# Mutations in a nanobody designed against a bacterial DUF559 domain-containing protein

Target, a bacterial DUF559 domain-containing protein: MVSAEIILWSRLKNKQLKGLKFRRQYSIGNFVVDFYCPEFKLVIELDGMTHDNSENKDIKRQEFIESFGIKCLRFTNNNIYKELDKVLEFILNTLPPRPSATPPCKGGDK

Starting nanobody (numbered sequentially, not by an antibody scheme): QVQLVESGGGLVQAGGSLRLSCAASGSTVSTNNMGWYRQAPGKQRELVAAIARRGTILYADSVKGRFTLSRDNAKNTVYLQMNSLKPEDTAVYYCNVGSSTRYWGQGTQVTVSS

Structure prediction before any mutation:
Amino acid sequence: MVSAEIILWSRLKNKQLKGLKFRRQYSIGNFVVDFYCPEFKLVIELDGMTHDNSENKDIKRQEFIESFGIKCLRFTNNNIYKELDKVLEFILNTLPPRPSATPPCKGGDK
Amino acid sequence: QVQLVESGGGLVQAGGSLRLSCAASGSTVSTNNMGWYRQAPGKQRELVAAIARRGTILYADSVKGRFTLSRDNAKNTVYLQMNSLKPEDTAVYYCNVGSSTRYWGQGTQVTVSS
């Protein structure tokens, strides 16, 4: 069975999701997150087994990450196995709108 | 400061229905991802249903077809309509904003008797 992490990465890598750059196994302080999109400061994590079954440690880890202005999404492995297209749609629909009227740029890229 | 208040839990017989409410303050439900989670005794908290900022909804397999997530932007509230309840749905149900473990409500107990 291919892992949910590998399956999701196959759809995120190489800017495949609407040109968004994702990084895999990205470090934020002492914590490693499954996927990170720098443009929107978005972490995506797949809910597997908890590291120590403690809500307090999970809460403190999340608070640390969020202190950098980072938003976090969590999906179950079954969301990936059974509803991958909806997961991708959910990710896109969580993002704030990009400016629809991009200012004229002299050779710049958005 | 974000605050979430869940309500609508209670004791119900199998096959019955309940409607949970989550009233938010300090955050806007229409501009955030919102979710319902549940935790049964001795089990880890699990996702039940989530709605993305722009309306995409995901459900856990165990509740698909029986539970419906909705939101009322005017009341800054999300709802979970739970139909065809089963004893295995017994749990404390939590509302969450932004999928963050920091912004949770206090929980509301749902107990489904046979």
């Amino acid at each position: 069975m291919v892992s949910a992490e590998i399956i999701l990465w196959s759809r995120l890598k190489n800017k495949q999701l609407k040109g968004l750059k994702f990084r895999r196994q990205y470090s934020i302080g002492n914590f490693v997150v499954d996927f990170y999109c720098p443009e929107f400061k978005l972490v995506i994590e797949l809910d597997g087994m908890t590291h120590d079954n403690s809500e307090n440690k999970d809460i403190k880890r999340q608070e640390f990450i969020e202190s950098f202005g980072i938003k976090c999404l969590r999906f179950t492995n079954n969301n990936i196995y059974k509803e991958l297209d909806k997961v991708l749609e959910f990710i896109l629909n969580t993002l704030p709108p990009r400016p629809s009227a991009t200012p004229p740029c002299k050779g710049g890229d958005k | 400061q974000v605050q979430l208040v869940e309500s609508g839990g209670g004791l119900v017989q199998a096959g019955g229905s309940l409607r949970l409410s989550c009233a938010a303050s300090g955050s806007t439900v229409s501009t955030n991802n919102m979710g319902w989670y549940r935790q049964a005794p001795g089990k880890q908290r699990e996702l039940v249903a989530a709605i993305a900022r722009r309306g995409t909804i995901l459900y856990a397999d165990s509740v698909k077809g029986r539970f419906t997530l909705s939101r009322d932007n005017a009341k800054n509230t999300v709802y979970l309509q739970m139909n065809s309840l089963k004893p295995e749905d017994t749990a404390v149900y939590y509302c969450n904003v932004g999928s963050s473990t920091r912004y949770w409500g206090q929980g509301t107990q749902v107990t489904v008797s046979s």

All structures and binding outcomes described here were predicted computationally rather than measured.

(1) The R54E mutant ranked worse than the starting nanobody, which remained the parent sequence. In CDR2, Arg54 had hydrogen-bonded to target Asn93 and the backbone of Leu92, and had shared a backbone-to-backbone hydrogen bond with Asn93. With glutamate, no reliable binding mode emerged. These target residues lie near the end of a helix, where exposed carbonyls may suit the long, positively charged hydrogen-bond donor that arginine provides.

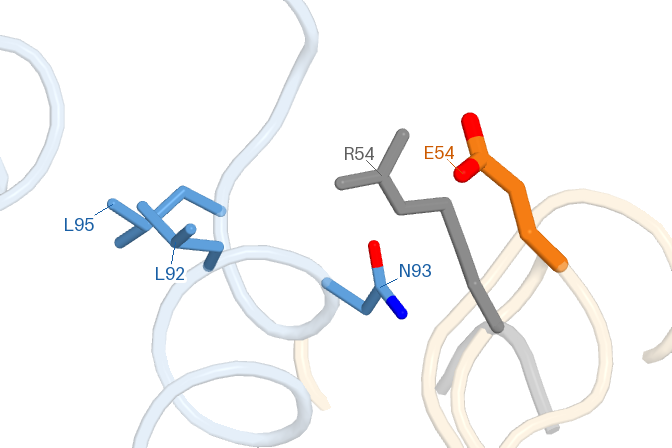
R54E beside target Leu92, Asn93 and Leu95, with the old side chain in gray, the new one in orange and target residues in blue. Dashes in these pictures mark polar contacts in a single prediction; the description keeps to bonds found in a majority of the models.

(2) Together, N33T, I51L and S99T were predicted to be deleterious. Asn33 in CDR1 had rested against target Phe90 and Thr94 and hydrogen-bonded to the latter. Ile51 in CDR2 had only grazed Phe90, and Ser99 in CDR3 had lightly contacted target Gln62, Cys72 and Arg74. The mutant could not be placed with confidence. Losing the Asn33 hydrogen bond was a plausible cause, but the three effects could not be separated.

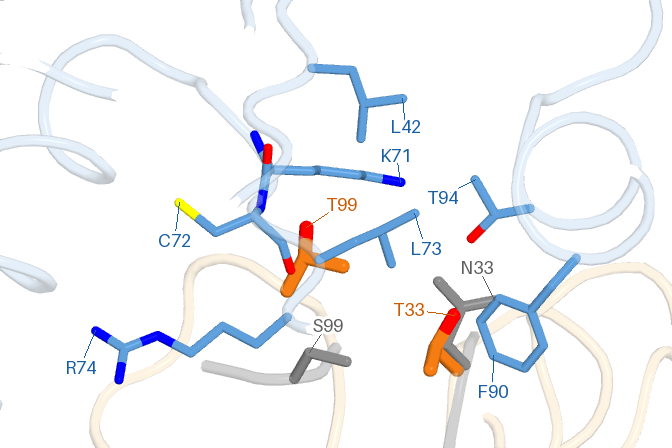
N33T and S99T superimposed on the parent pose, with target residues including Cys72, Arg74, Phe90 and Thr94.

(3) With T101P, predicted affinity was lower. Thr101 in CDR3 had lain against Ile59 and Gln62 on a target helix. Proline removes a hydroxyl and the backbone NH and restricts the shape of a loop, but the mutant's pose was too uncertain to show whether any of this mattered.

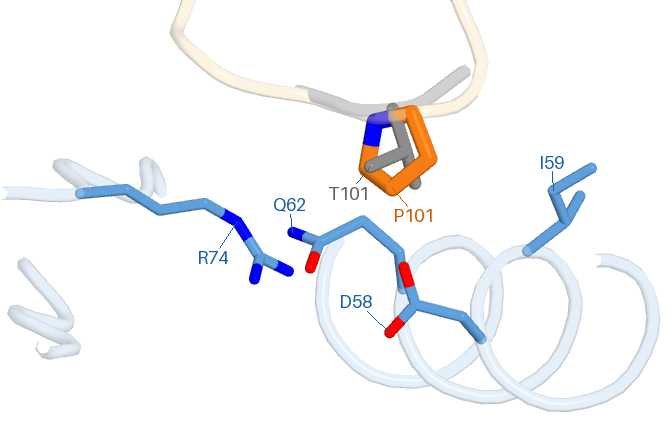
T101P with target Asp58, Ile59, Gln62 and Arg74.

(4) The CDR2 mutation I57L ranked worse. Ile57 had made only marginal contact with target Lys86, yet the leucine mutant had no well-defined pose. The contacts did not explain this, although moving the side-chain branch away from the backbone may have altered the local conformation.

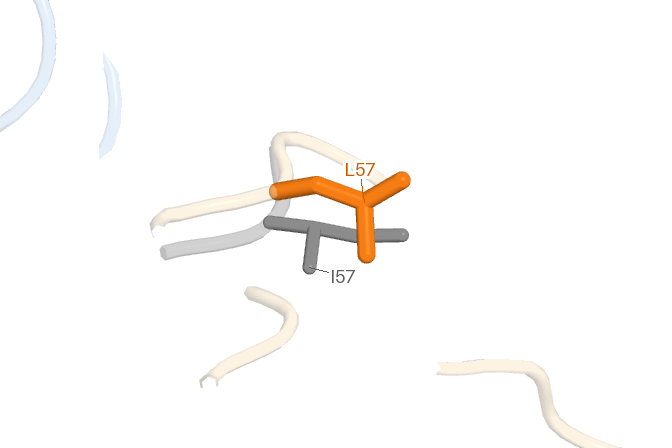
I57L, with no target residue close enough to be drawn.

(5) I51Y was predicted to be damaging. Ile51 had scarcely reached target Phe90, and no trustworthy complex was obtained with tyrosine. This position usually faces into the nanobody fold, so a bulky ring may have disturbed the support beneath CDR2.

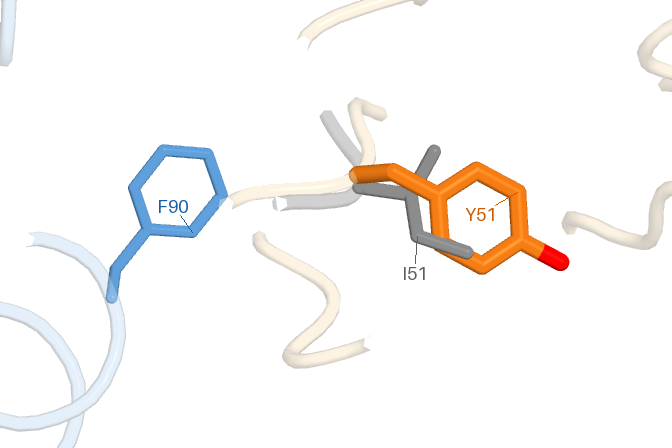
I51Y overlaid on the parent pose, next to target Phe90.

(6) The modelled interaction got weaker with T56D. Thr56 in CDR2 had hydrogen-bonded to target Glu89 and Asn93 while nestling against Glu89 and Phe90. The aspartate mutant had no dependable placement. The site probably suited threonine's compact pairing of a hydroxyl and a methyl group, which a carboxylate next to Glu89 could not reproduce.

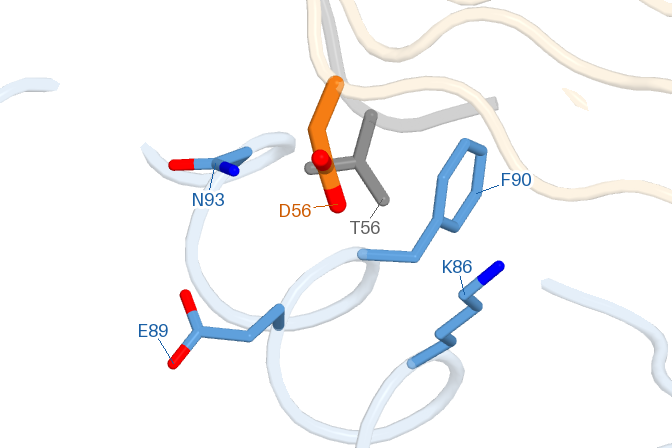
T56D with target Lys86, Glu89, Phe90 and Asn93.

(7) The double mutant T56Q/S100H ranked below the parent sequence. It replaced both Thr56, with its hydrogen bonds to target Glu89 and Asn93, and CDR3 Ser100, which had hydrogen-bonded to target Glu66. Its position on the target was unresolved. Both new side chains can form hydrogen bonds, but either may have been too large to keep the original geometry.

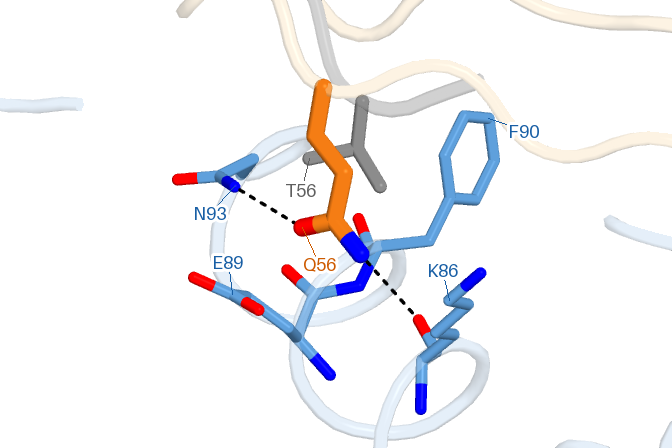
T56Q with target Lys86, Glu89, Phe90 and Asn93.

(8) Three CDR3 mutations, G98N, S99M and T101P, were jointly predicted to be beneficial, and this mutant became the parent sequence. Asn98 brushed target Lys71 and Cys72, where glycine had brushed only Cys72. Met99 traded serine's faint contacts for packing against target Leu73 and Phe90, a nonpolar surface suited to its flexible, hydrophobic side chain. Pro101 kept the contacts with target Ile59 and Gln62, and binder Arg102 gained a salt bridge to target Glu66. The added packing may have helped, but no single mutation could be credited. T101P had ranked worse alone, so its effect either depended on its neighbors or was outweighed by them.

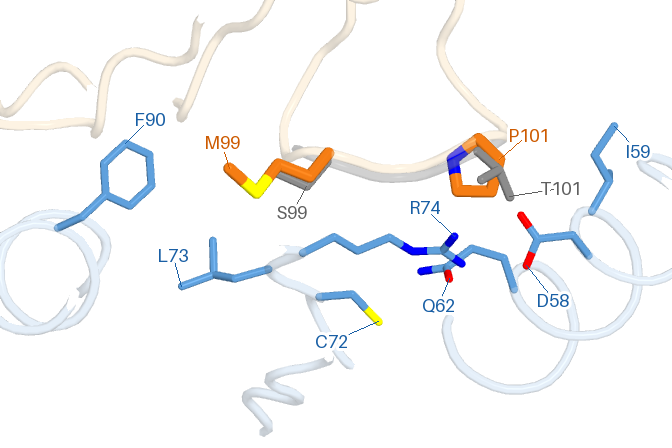
T101P and S99M with target residues including Ile59, Gln62, Leu73 and Phe90.

(9) R102D was predicted to be strongly deleterious. Arg102 in CDR3 had lain along target Glu63 and Glu66 and formed a salt bridge with Glu66. With aspartate, the complex was no longer reliably modelled. The mutation removed a long cationic side chain from an acidic helix face and probably introduced repulsion as well.

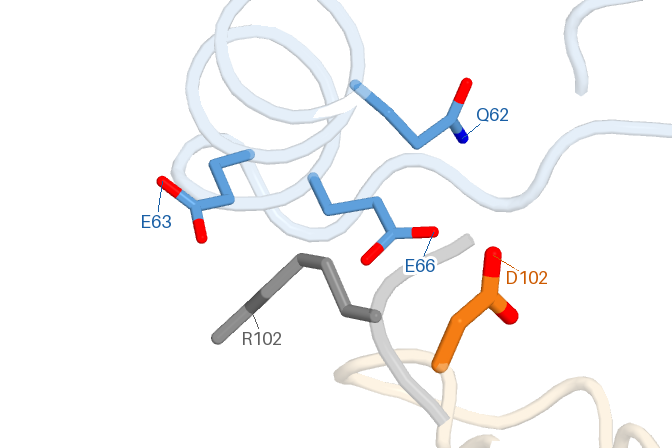
R102D superimposed on the parent pose, with target Gln62, Glu63 and Glu66.

(10) Predicted affinity fell when T56L was combined with R102I. Neither hydrophobic replacement could make the side-chain bonds of the original, from Thr56 to target Glu89 and Asn93 or from Arg102 to target Glu66. No convincing pose was found. Both positions appeared to need polar groups, though their shares of the loss were unknown.

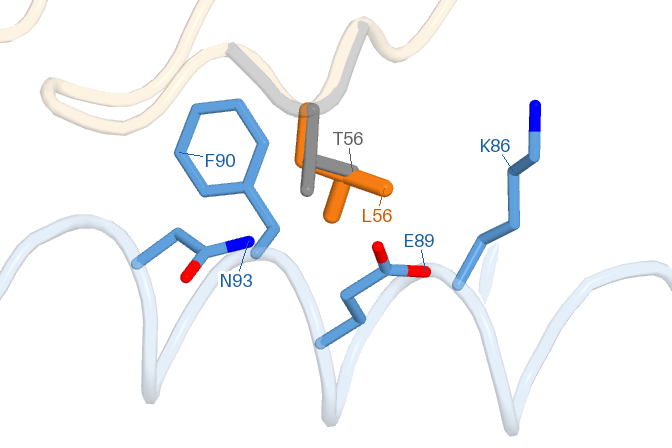
T56L overlaid on the parent pose, with target Lys86, Glu89, Phe90 and Asn93.

(11) The CDR2 pair A52S and L58I ranked worse. Ser52 preserved alanine's contacts with target Phe90 and Asn93. Leu58 had spanned target Phe75, Lys86, Val87 and Phe90, whereas Ile58 retained only Lys86 and Phe90. Binder Met99 also lost contact with target Leu73. Leucine's shape seemed to fill this largely hydrophobic patch more fully, although a cost from the serine could not be excluded.

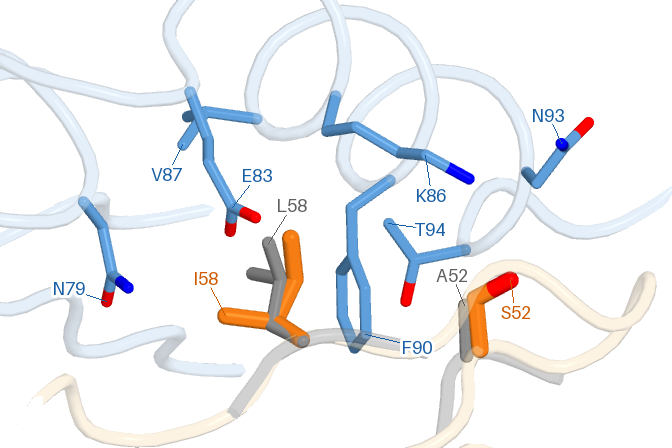
L58I and A52S with target residues including Lys86, Val87, Phe90 and Asn93.

(12) For T56R, the modelled interaction was weaker. Arginine might in principle have paired with target Glu89, but the mutant yielded no credible pose in place of threonine's hydrogen bonds to Glu89 and Asn93. Acidic, amide, hydrophobic and basic replacements had now all ranked worse, alone or in pairs. This suggested that a small hydroxyl-bearing side chain mattered more here than charge.

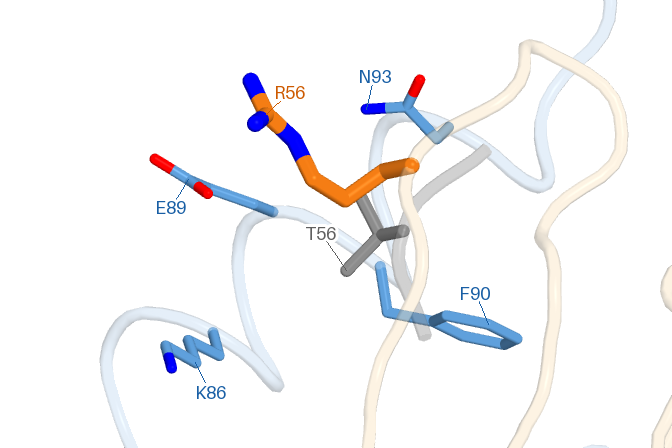
T56R with target Lys86, Glu89, Phe90 and Asn93.

(13) R53K and I57V, both in CDR2, were together predicted to be highly advantageous and were carried into the parent sequence. Arg53 had contacted target Thr94 and Pro96 and shared a backbone hydrogen bond with Asn93. Lys53 gave these up and sat near the like charge of target Lys71. Val57, like isoleucine, only skimmed target Lys86. Elsewhere, binder Leu58 gained contact with target Glu83, and Arg102 gained a salt bridge to target Glu63. The local contacts did not account for so large an improvement, which may have come from a better overall fit, and neither mutation was tested alone.

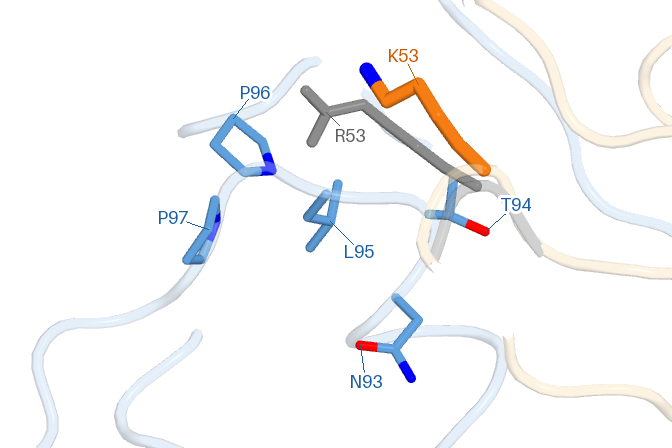
R53K with target Asn93, Thr94, Leu95, Pro96 and Pro97.

(14) The R54H mutant ranked far worse. In the parent sequence, Arg54 had hydrogen-bonded to the target backbone at Leu92 and Leu95, held Asn93 through both backbone and side chain, and leaned against Pro97. Histidine left the binding mode undetermined. Like glutamate, it is shorter than arginine and lacks the guanidinium group, so it probably could not span the helix end and the following loop.

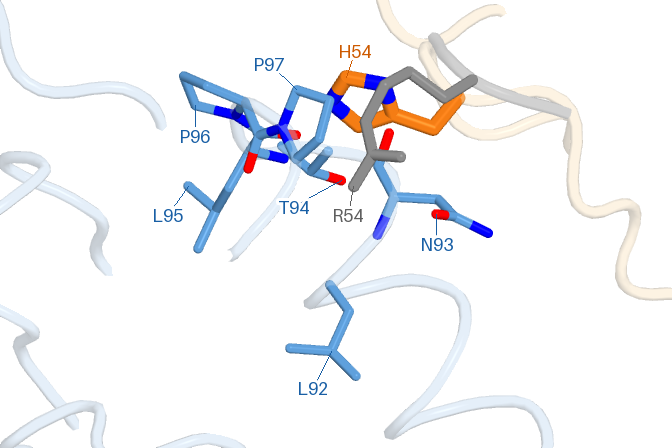
R54H superimposed on the parent pose, with target Leu92 through Pro97.

(15) With A50E in CDR2, predicted affinity was higher, and the mutant became the parent sequence. Glu50 lay against target Phe90, as alanine had, and made no salt bridge, but the pose shifted. Binder Thr56 and Leu58 gained contact with target Lys86, and Val57 formed a backbone hydrogen bond to it. Binder Asn33 moved off target Phe90, and Leu58 left target Asn79 and Glu83. A charged group is not an obvious partner for phenylalanine, so the benefit may have come from the longer side chain reseating CDR2 along the helix.

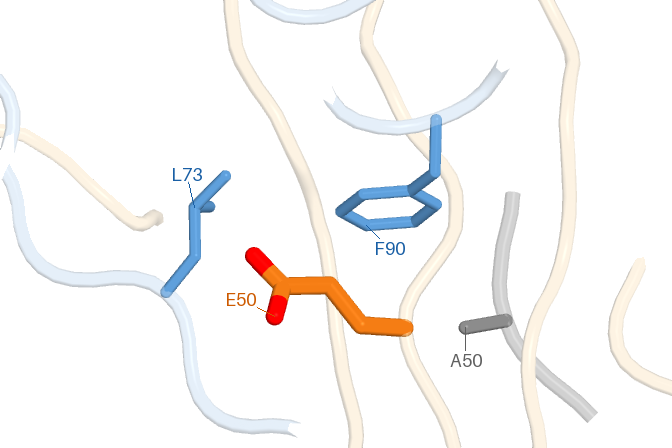
A50E with target Leu73 and Phe90.

(16) Three reversions, K53R, V57I and P101T, were together predicted to be severely damaging. Where Lys53 had contacted target Thr94 and Leu95, Arg53 contacted Thr94 and Pro96 and made hydrogen bonds to the backbones of Asn93 and Leu95. Thr101 hydrogen-bonded to target Glu66, whereas proline had no stable contact, and binder Asn98 gained a backbone hydrogen bond to target Lys71. However, Ile57 lost valine's backbone hydrogen bond to target Lys86. Binder Arg54, Thr56 and Leu58 lost contact with target Pro97, Lys86 and Val87, respectively, and binder Asp61 approached the like charge of target Glu83. The extra hydrogen bonds apparently did not offset the poorer seating of CDR2, though no one reversion could be blamed.

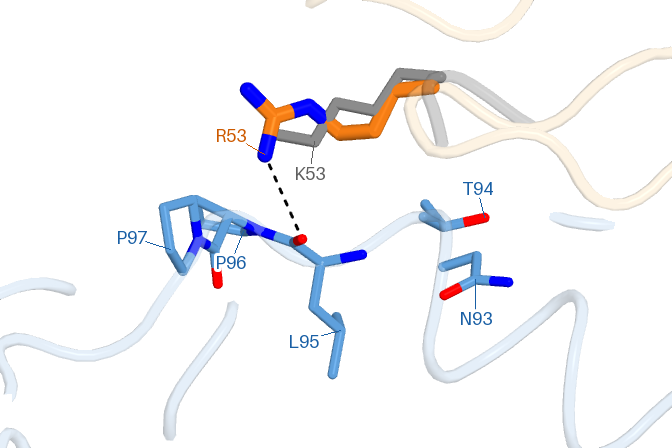
K53R with target Asn93, Thr94, Leu95, Pro96 and Pro97.

The best design overall was mutant 15, which carried A50E, R53K, I57V, G98N, S99M and T101P. It ranked far better than the starting nanobody, and its interface was predicted with confidence.

Final nanobody: QVQLVESGGGLVQAGGSLRLSCAASGSTVSTNNMGWYRQAPGKQRELVAEIAKRGTVLYADSVKGRFTLSRDNAKNTVYLQMNSLKPEDTAVYYCNVNMSPRYWGQGTQVTVSS

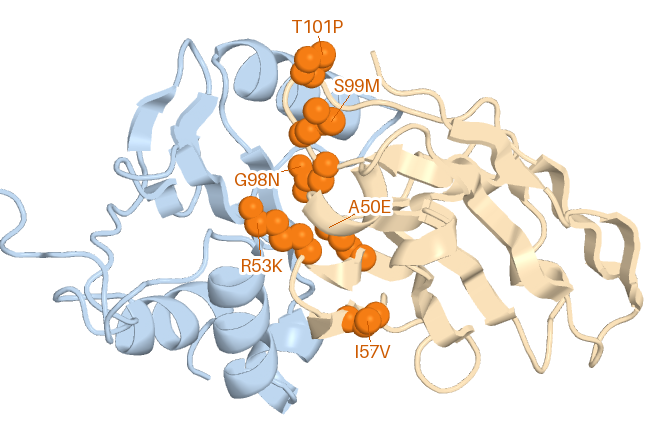
The final complex, with the target in pale blue, the binder in pale orange and side chains that differ from the start as orange spheres.

The predictions favored a binder whose CDR2 lay along the target helix from Lys86 to Thr94, centered on Phe90. They favored arginine at binder position 54 to bond to the helix end, a small hydroxyl-bearing threonine at 56 to reach Asn93, and leucine at 58 to cover Phe75, Val87 and Phe90. Glutamate was preferred to alanine at 50, and Asn33 kept a hydrogen bond to target Thr94. In CDR3, the favored anchor was a long, positive Arg102 facing target Glu66, with Asn98 and Ser100 bonding to the target backbone at Cys72 and Ile70. The framework added contacts that were never varied, including Tyr37, Arg45 and Trp104 around target Ile59 and a salt bridge from Lys64 to target Glu83. Lys53 with Val57, and Asn98 with Met99 and Pro101, were supported only as groups. The predictions argued against shorter residues at 54, larger or charged ones at 56, an acid at 102, tyrosine at 51 and leucine at 57.